# Shaping a nanobody against EspL

The target is the ESX-1 secretion-associated protein EspL of Mycobacterium tuberculosis.

Target sequence: MSMDELDPHVARALTLAARFQSALDGTLNQMNNGSFRATDEAETVEVTINGHQWLTGLRIEDGLLKKLGAEAVAQRVNEALHNAQAAASAYNDAAGEQLTAALSAMSRAMNEGMA

Starting nanobody, numbered sequentially rather than by an antibody scheme: QVQLVETGGGLVQPGGSLRLSCTASGFTISNKIMTWYRQAPGKQRELVAVILSKPGIKNYTDSVRGRFTISRDNTKNMVYLQMNSLKPEDTAVYYCNVLGSGSWGQGTQVTVSS

Folding the sequences together gives this model.
Amino acid sequence: MSMDELDPHVARALTLAARFQSALDGTLNQMNNGSFRATDEAETVEVTINGHQWLTGLRIEDGLLKKLGAEAVAQRVNEALHNAQAAASAYNDAAGEQLTAALSAMSRAMNEGMA
Amino acid sequence: QVQLVETGGGLVQPGGSLRLSCTASGFTISNKIMTWYRQAPGKQRELVAVILSKPGIKNYTDSVRGRFTISRDNTKNMVYLQMNSLKPEDTAVYYCNVLGSGSWGQGTQVTVSS
Repeated sequence: MSMDELDPHVARALTLAARFQSALDGTLNQMNNGSFRATDEAETVEVTINGHQWLTGLRIEDGLLKKLGAEAVAQRVNEALHNAQAAASAYNDAAGEQLTAALSAMSRAMNEGMA
Repeated sequence: QVQLVETGGGLVQPGGSLRLSCTASGFTISNKIMTWYRQAPGKQRELVAVILSKPGIKNYTDSVRGRFTISRDNTKNMVYLQMNSLKPEDTAVYYCNVLGSGSWGQGTQVTVSS
């Protein structure tokens, strides 16, 4: 809909809604197609997960199993995975905060336009 | 008083590099999740990068992955954004922030233009 005949406040609201929808679509695409990498604290294990938090890569430093044994390495794999999940969650939370802020700005603009 | 001050912006040609710094005062960043955002004229502020309290855990929006690097120095209470292979579409005001915080600094302007 592109009509110069619309009330200016309605036209502005439709423009802001379109911008919000576009931002939402872009954010969802990043979540669905993004990847997140993290390591344990010692950087001996690296995990890659996708936007659905599925494991898509695992790398263990050469010789680490011989040096530390299976239980210690498993703990480092779990640490790396938890860190990757935390990074993904933090990214999604920050993106959600931006979408919420955009919605609030749109709502305030509509209300101030009526005042 | 809690403040985040962004510095290091400027005018640069396409393909160039800039390093942004974020200095925190009034609080310690060591247990905080730190972020960089940017806002181009007429656009919504967008997330660029995030770094968790463990400095090896970080992520980026797709448009900057491979070109930008977020880092932190907890002893200096600072966060950085190294920006390489800059493009005109990277032109924006860049802000650092603490995840979950509603406080924004002045930001630092980055302009990529021939």

All structures and outcomes here are computed rather than measured, with each effect judged by comparing predicted interfaces.

## The CDR2 and CDR3 loops

True or false: the nanobody mutation L52I is predicted to outperform the starting design. False, the two roughly tie. Neither docks convincingly, so no contacts can explain this CDR2 swap. The starting sequence remains the working design.

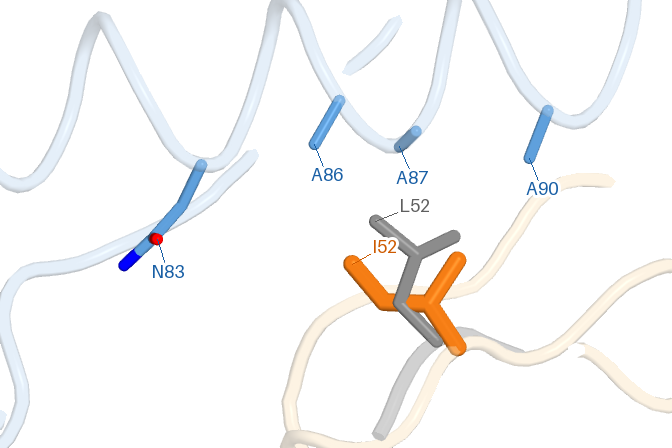
L52I near target N83, A86, A87 and A90, with the old side chain gray, the new one orange and target residues blue. Here and below, any dashes link polar atoms that lie close in one sampled model; the discussion ignores those that don't recur across predictions.

Does G100P cost any predicted binding? No, it brings a large gain and enters the working design. The nanobody now has a defined pose, although P100 only grazes target E97. So slight a contact explains little; proline may instead help by stiffening CDR3 where glycine leaves it flexible.

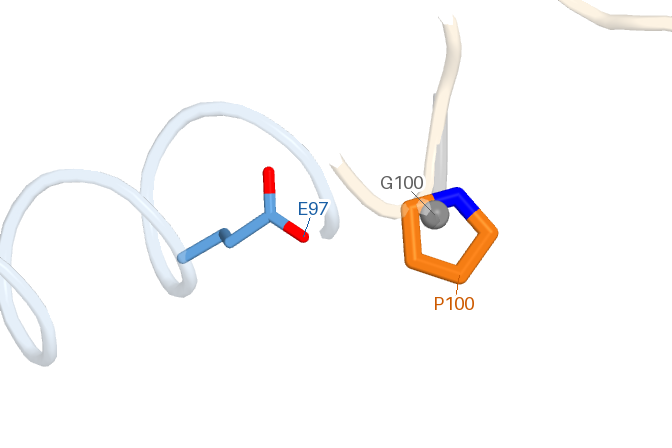
G100P beside target E97.

Does L99K reduce the modelled affinity? Yes, sharply, and L99 stays. This CDR3 leucine lies against A90, D93 and A94 on a target helix, whereas the lysine variant has no reliable pose. The two alanines probably offer a poor place to bury a charge.

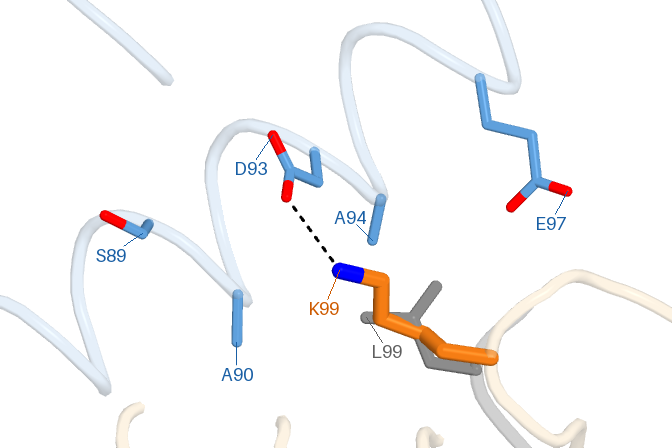
L99K near target A90, D93, A94 and E97.

True or false: V50S with P100K strengthens predicted binding. False; it gets much weaker, and both are dropped. V50 in CDR2 rests on target Y91 and P100 skims target E97, but the variant no longer docks clearly. A lost nonpolar contact, a looser CDR3 or both could be responsible.

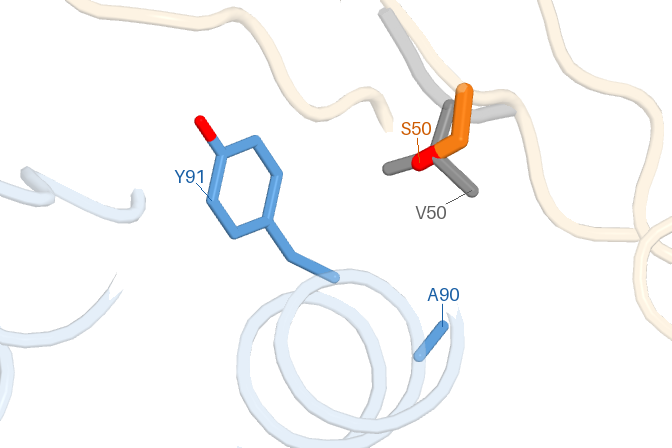
V50S, laid onto the earlier design's pose, near target A90 and Y91.

## CDR1 and CDR2 against the target's helix and strand

Up, down or flat: where does I33H with N59R take predicted binding? Far down, so neither is kept. I33 in CDR1 contacts target A90, while N59 in CDR2 hydrogen-bonds to the target's S35 backbone and leans on its F36. The variant finds no dependable pose, and either replacement may fit badly.

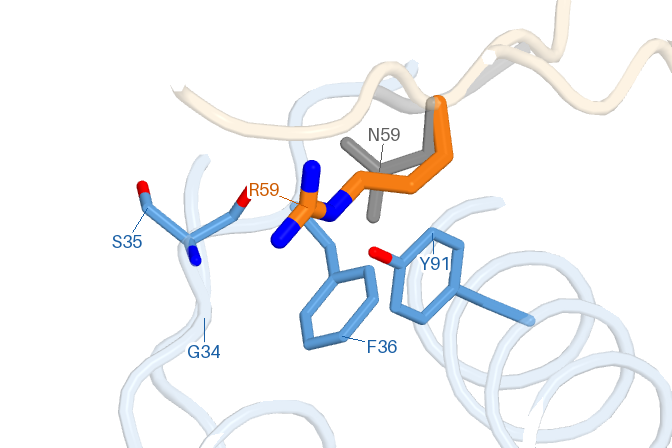
N59R near target G34, S35, F36 and Y91.

Is I33T with G56F expected to keep, gain or lose binding? Likely to gain, and both join the working design. G56 has no lasting contact, but F56 lies against the target's loop residues D40 and E41. Meanwhile, the smaller T33 only brushes target A90, and binder L52 loses target A87. The ring's added surface is a plausible cause, though this step cannot separate the mutations.

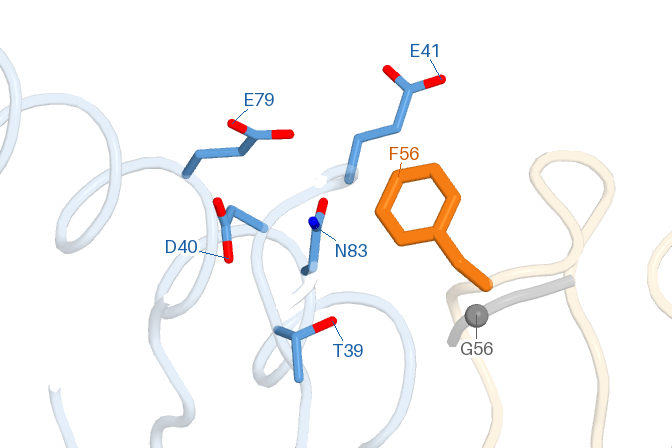
G56F near target T39, D40, E41 and N83.

True or false: I57V would outperform the working design in predicted binding. False, they come out about even, so I57 stays. Both side chains sit against target N83 and A87, suggesting that the shorter one suffices. Binder L52 regains target A87 and binder K54 hydrogen-bonds to target N83, without a net benefit.

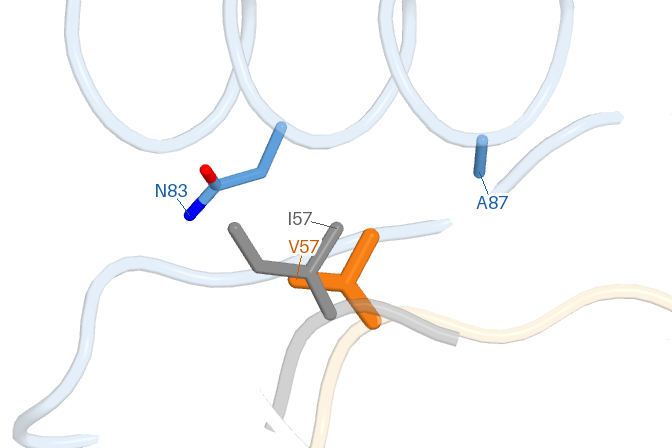
I57V beside target N83 and A87.

Does L52I cost any predicted binding in this newer background? Yes, binding is expected to fall, and L52 is retained. Leucine nestles against target A86 and A90, which isoleucine hardly reaches. Binder T61 also loses its backbone hydrogen bond to target Y91, and binder L99 loses target A90. Branching nearer the backbone may suit this patch poorly, a cost the first step could not reveal without a defined pose.

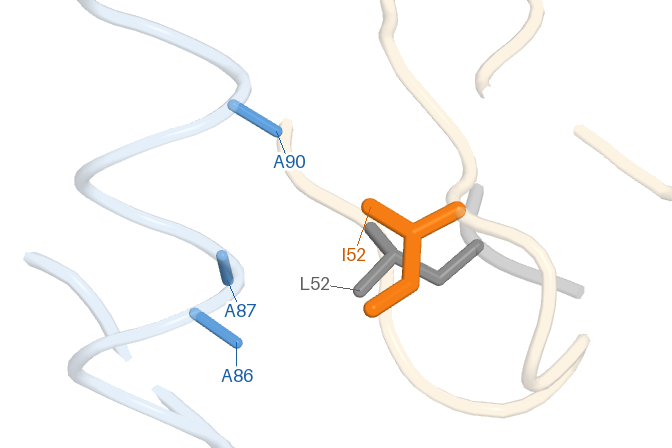
L52I beside target A86, A87 and A90.

Does I57K with N59D reduce the modelled affinity? Yes, greatly, and the pair is discarded. K57 keeps target N83 but loses A87, while D59 trades firm contact with target F36 for glancing ones with F36, R37 and A87. Binder F56, T61 and L99 also lose contacts with target D40, Y91 and D93, respectively. Either new charge may disturb this partly nonpolar patch.

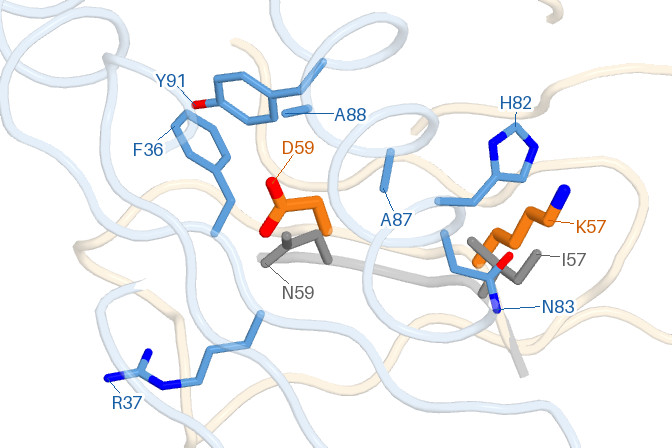
I57K and N59D near target F36, R37, N83 and A87.

True or false: I57P with P100S strengthens predicted binding. False; it weakens greatly, and neither is adopted. No credible pose remains to place position 57 on target N83 and A87, or position 100 near target E97. Proline could distort CDR2, serine could loosen CDR3, or both.

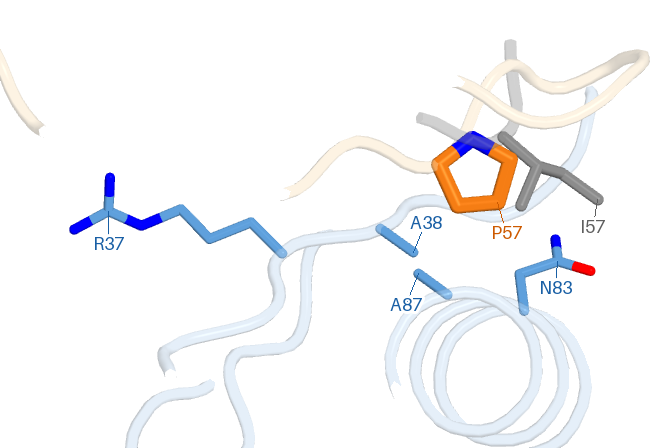
I57P near target R37, A38, N83 and A87.

Up, down or flat: how does I57Y with N59D affect computed binding? Far down, leaving the working design unchanged. I57's contacts with target N83 and A87, and N59's with target F36, give way to an uncertain pose. Tyrosine may be too bulky, and aspartate has now accompanied two large losses, but neither is tested alone.

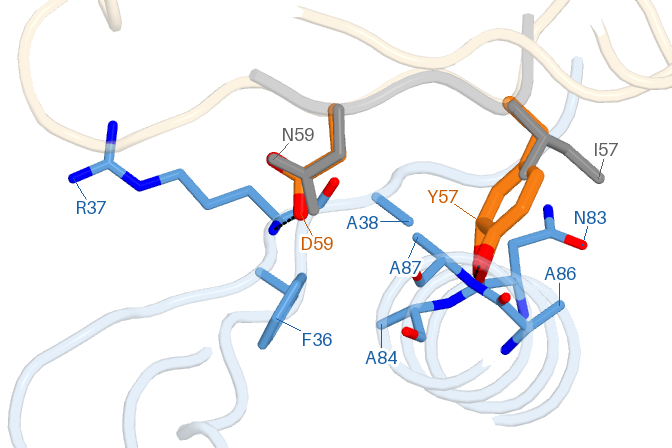
I57Y and N59D near target F36, R37, N83 and A87.

## Binder position 56 and the target's acidic loop

Is F56A expected to keep, gain or lose binding? Likely to lose, so F56 stays. Alanine gives up the ring's contacts with target D40 and E41 and makes no stable ones itself. This single mutation shows that the phenylalanine contributes to the prediction in its own right.

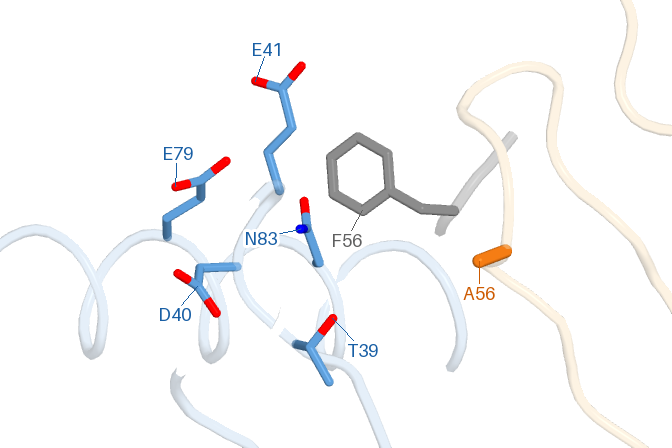
F56A near target T39, D40 and E41.

True or false: F56I is predicted to outperform the working design. False, it underperforms and is set aside. Isoleucine also loses target D40 and E41, and new contacts from binder L52 and P55 to target A87 and N83 do not compensate. The ring's reach and flat face seem to matter more than hydrophobicity alone.

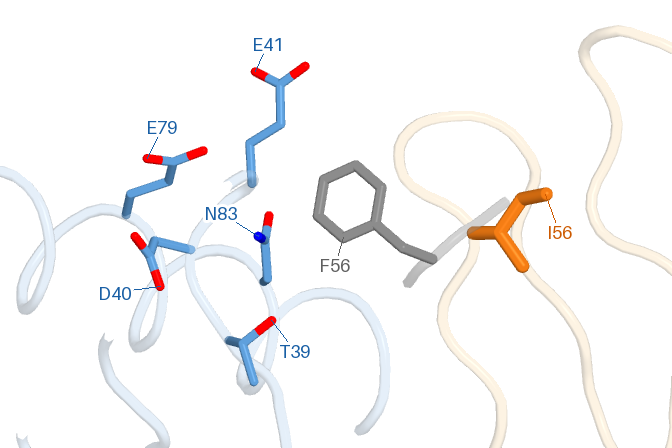
F56I near target D40, E41 and N83.

Does F56S with L99K cost any predicted binding? Yes, a great deal, and both are rejected. S56 loses target D40 and scarcely meets E41. K99 only skims target A90, D93, A94 and E97, where leucine sits firmly on the first three. Hydrogen bonds from binder R45 to target Q98 and from the binder's T61 backbone to target Y91 also vanish. The result agrees with earlier losses at both positions.

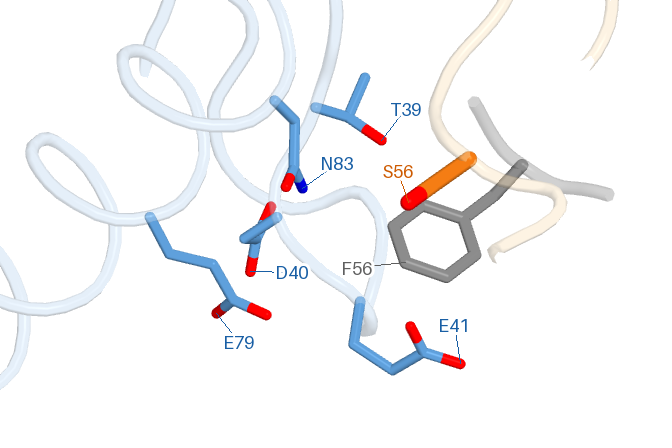
F56S near target T39, D40 and E41.

## The CDR loops around target S35, A90 and E97

Does T33L with P100F reduce the modelled affinity? Yes, severely, so T33 and P100 remain. They make only light contact with target A90 and E97, respectively, yet enlarging both leaves no trustworthy pose. Crowding or the loss of proline's rigidity could explain this.

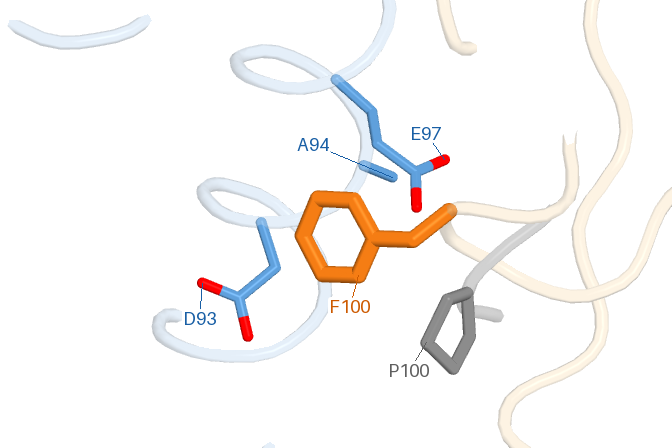
P100F, laid onto the earlier design's pose, near target D93, A94 and E97.

True or false: P55D with N59Q strengthens predicted binding. True, it improves, and both enter the working design. Position 55 has no persistent contact before or after. N59 at this stage only rests on target F36, whereas Q59 also reaches target Y91 and hydrogen-bonds to the target's S35 backbone, although binder T61 loses its backbone bond to Y91. Glutamine's extra length may help, but an indirect effect of D55 remains possible.

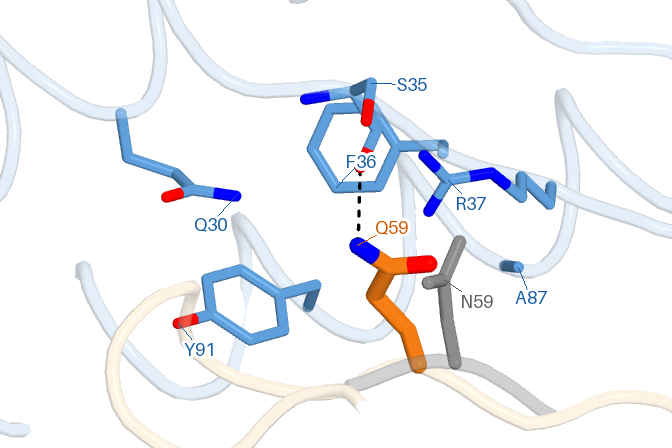
N59Q near target S35, F36 and Y91.

Up, down or flat: what does K58P with S101T do to predicted binding? Far down, and neither is carried forward. Local contacts look unchanged: position 58 still grazes target R37 and A87, and position 101 keeps its hydrogen bonding to target E97. However, binder F56 leaves target D40 and E41, and binder I57 leaves target A87, despite contacts gained by binder L52 and K54. Proline may reshape CDR2, though threonine could share the blame.

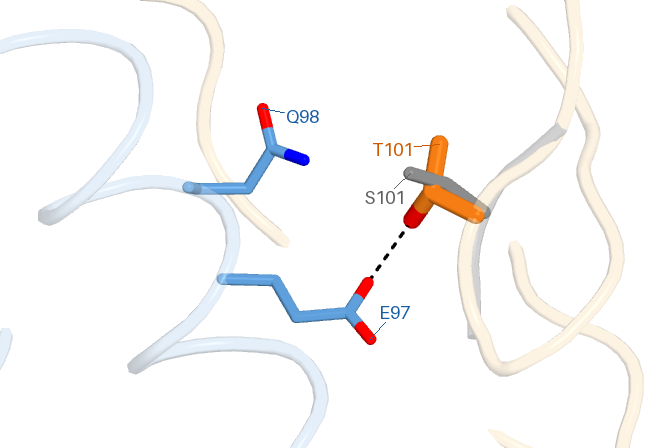
S101T beside target E97 and Q98.

Is L52V with Q59M expected to keep, gain or lose binding? Likely to lose heavily, so the working design stands. The shorter V52 loses target A86 and hardly reaches A90. M59 still meets target F36 and Y91 but lacks the amide that bonds to the target's S35 backbone. Binder F56 gains target N83, while binder G42 loses its backbone bond to target R19. Either mutation could drive the decline.

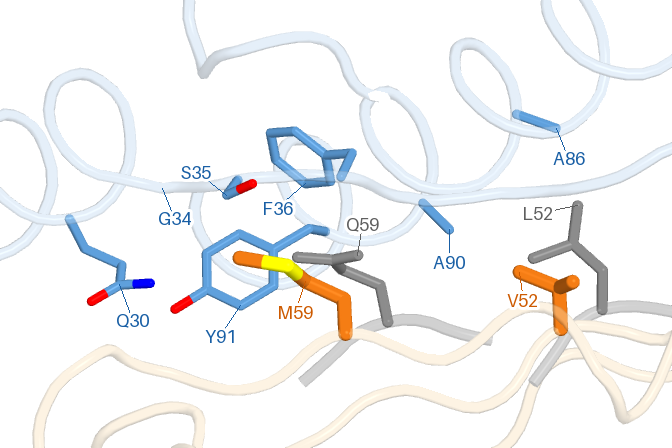
L52V and Q59M near target S35, F36, A86, A90 and Y91.

## The whole interface

The best design overall carries I33T, P55D, G56F, N59Q and G100P. It has a confidently modelled interface and is predicted to bind far better than the start.

Final sequence: QVQLVETGGGLVQPGGSLRLSCTASGFTISNKTMTWYRQAPGKQRELVAVILSKDFIKQYTDSVRGRFTISRDNTKNMVYLQMNSLKPEDTAVYYCNVLPSGSWGQGTQVTVSS

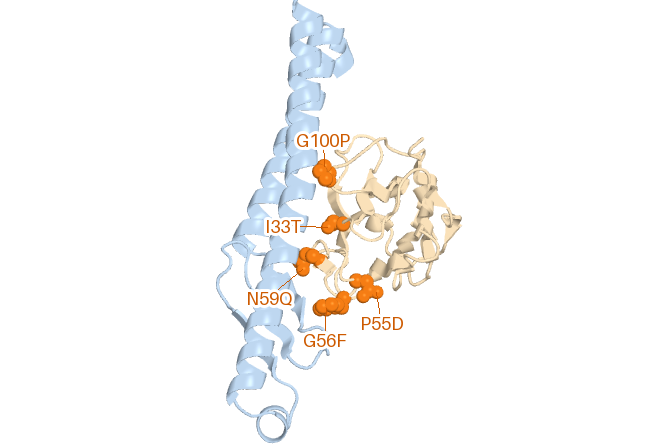
The final complex, with the target pale blue, the binder pale orange and side chains that differ from the start as orange spheres.

Along EspL's alanine-rich helix, the predictions favor aliphatic binder side chains: V50 on target Y91, L52 on target A86 and A90, isoleucine or valine at 57 on target N83 and A87, and L99 on target A90, D93 and A94. They also favor phenylalanine at 56 against target D40 and E41, and proline at 100, probably for loop shape.

The favored polar contacts run from binder Q59 to the target's S35 backbone and from binder S101 to target E97, though neither position is tested alone. The unmutated framework adds packing through Y37, Q44 and L47, and hydrogen bonds through G42, T61 and R65.

The predictions disfavor lysine at binder position 99, alanine or isoleucine at 56, and isoleucine at 52 once the nanobody docks. With less certainty, because the evidence comes from paired mutations, they also argue against a charge at 57 or 59, tyrosine at 57, proline at 57 or 58, and replacing P100.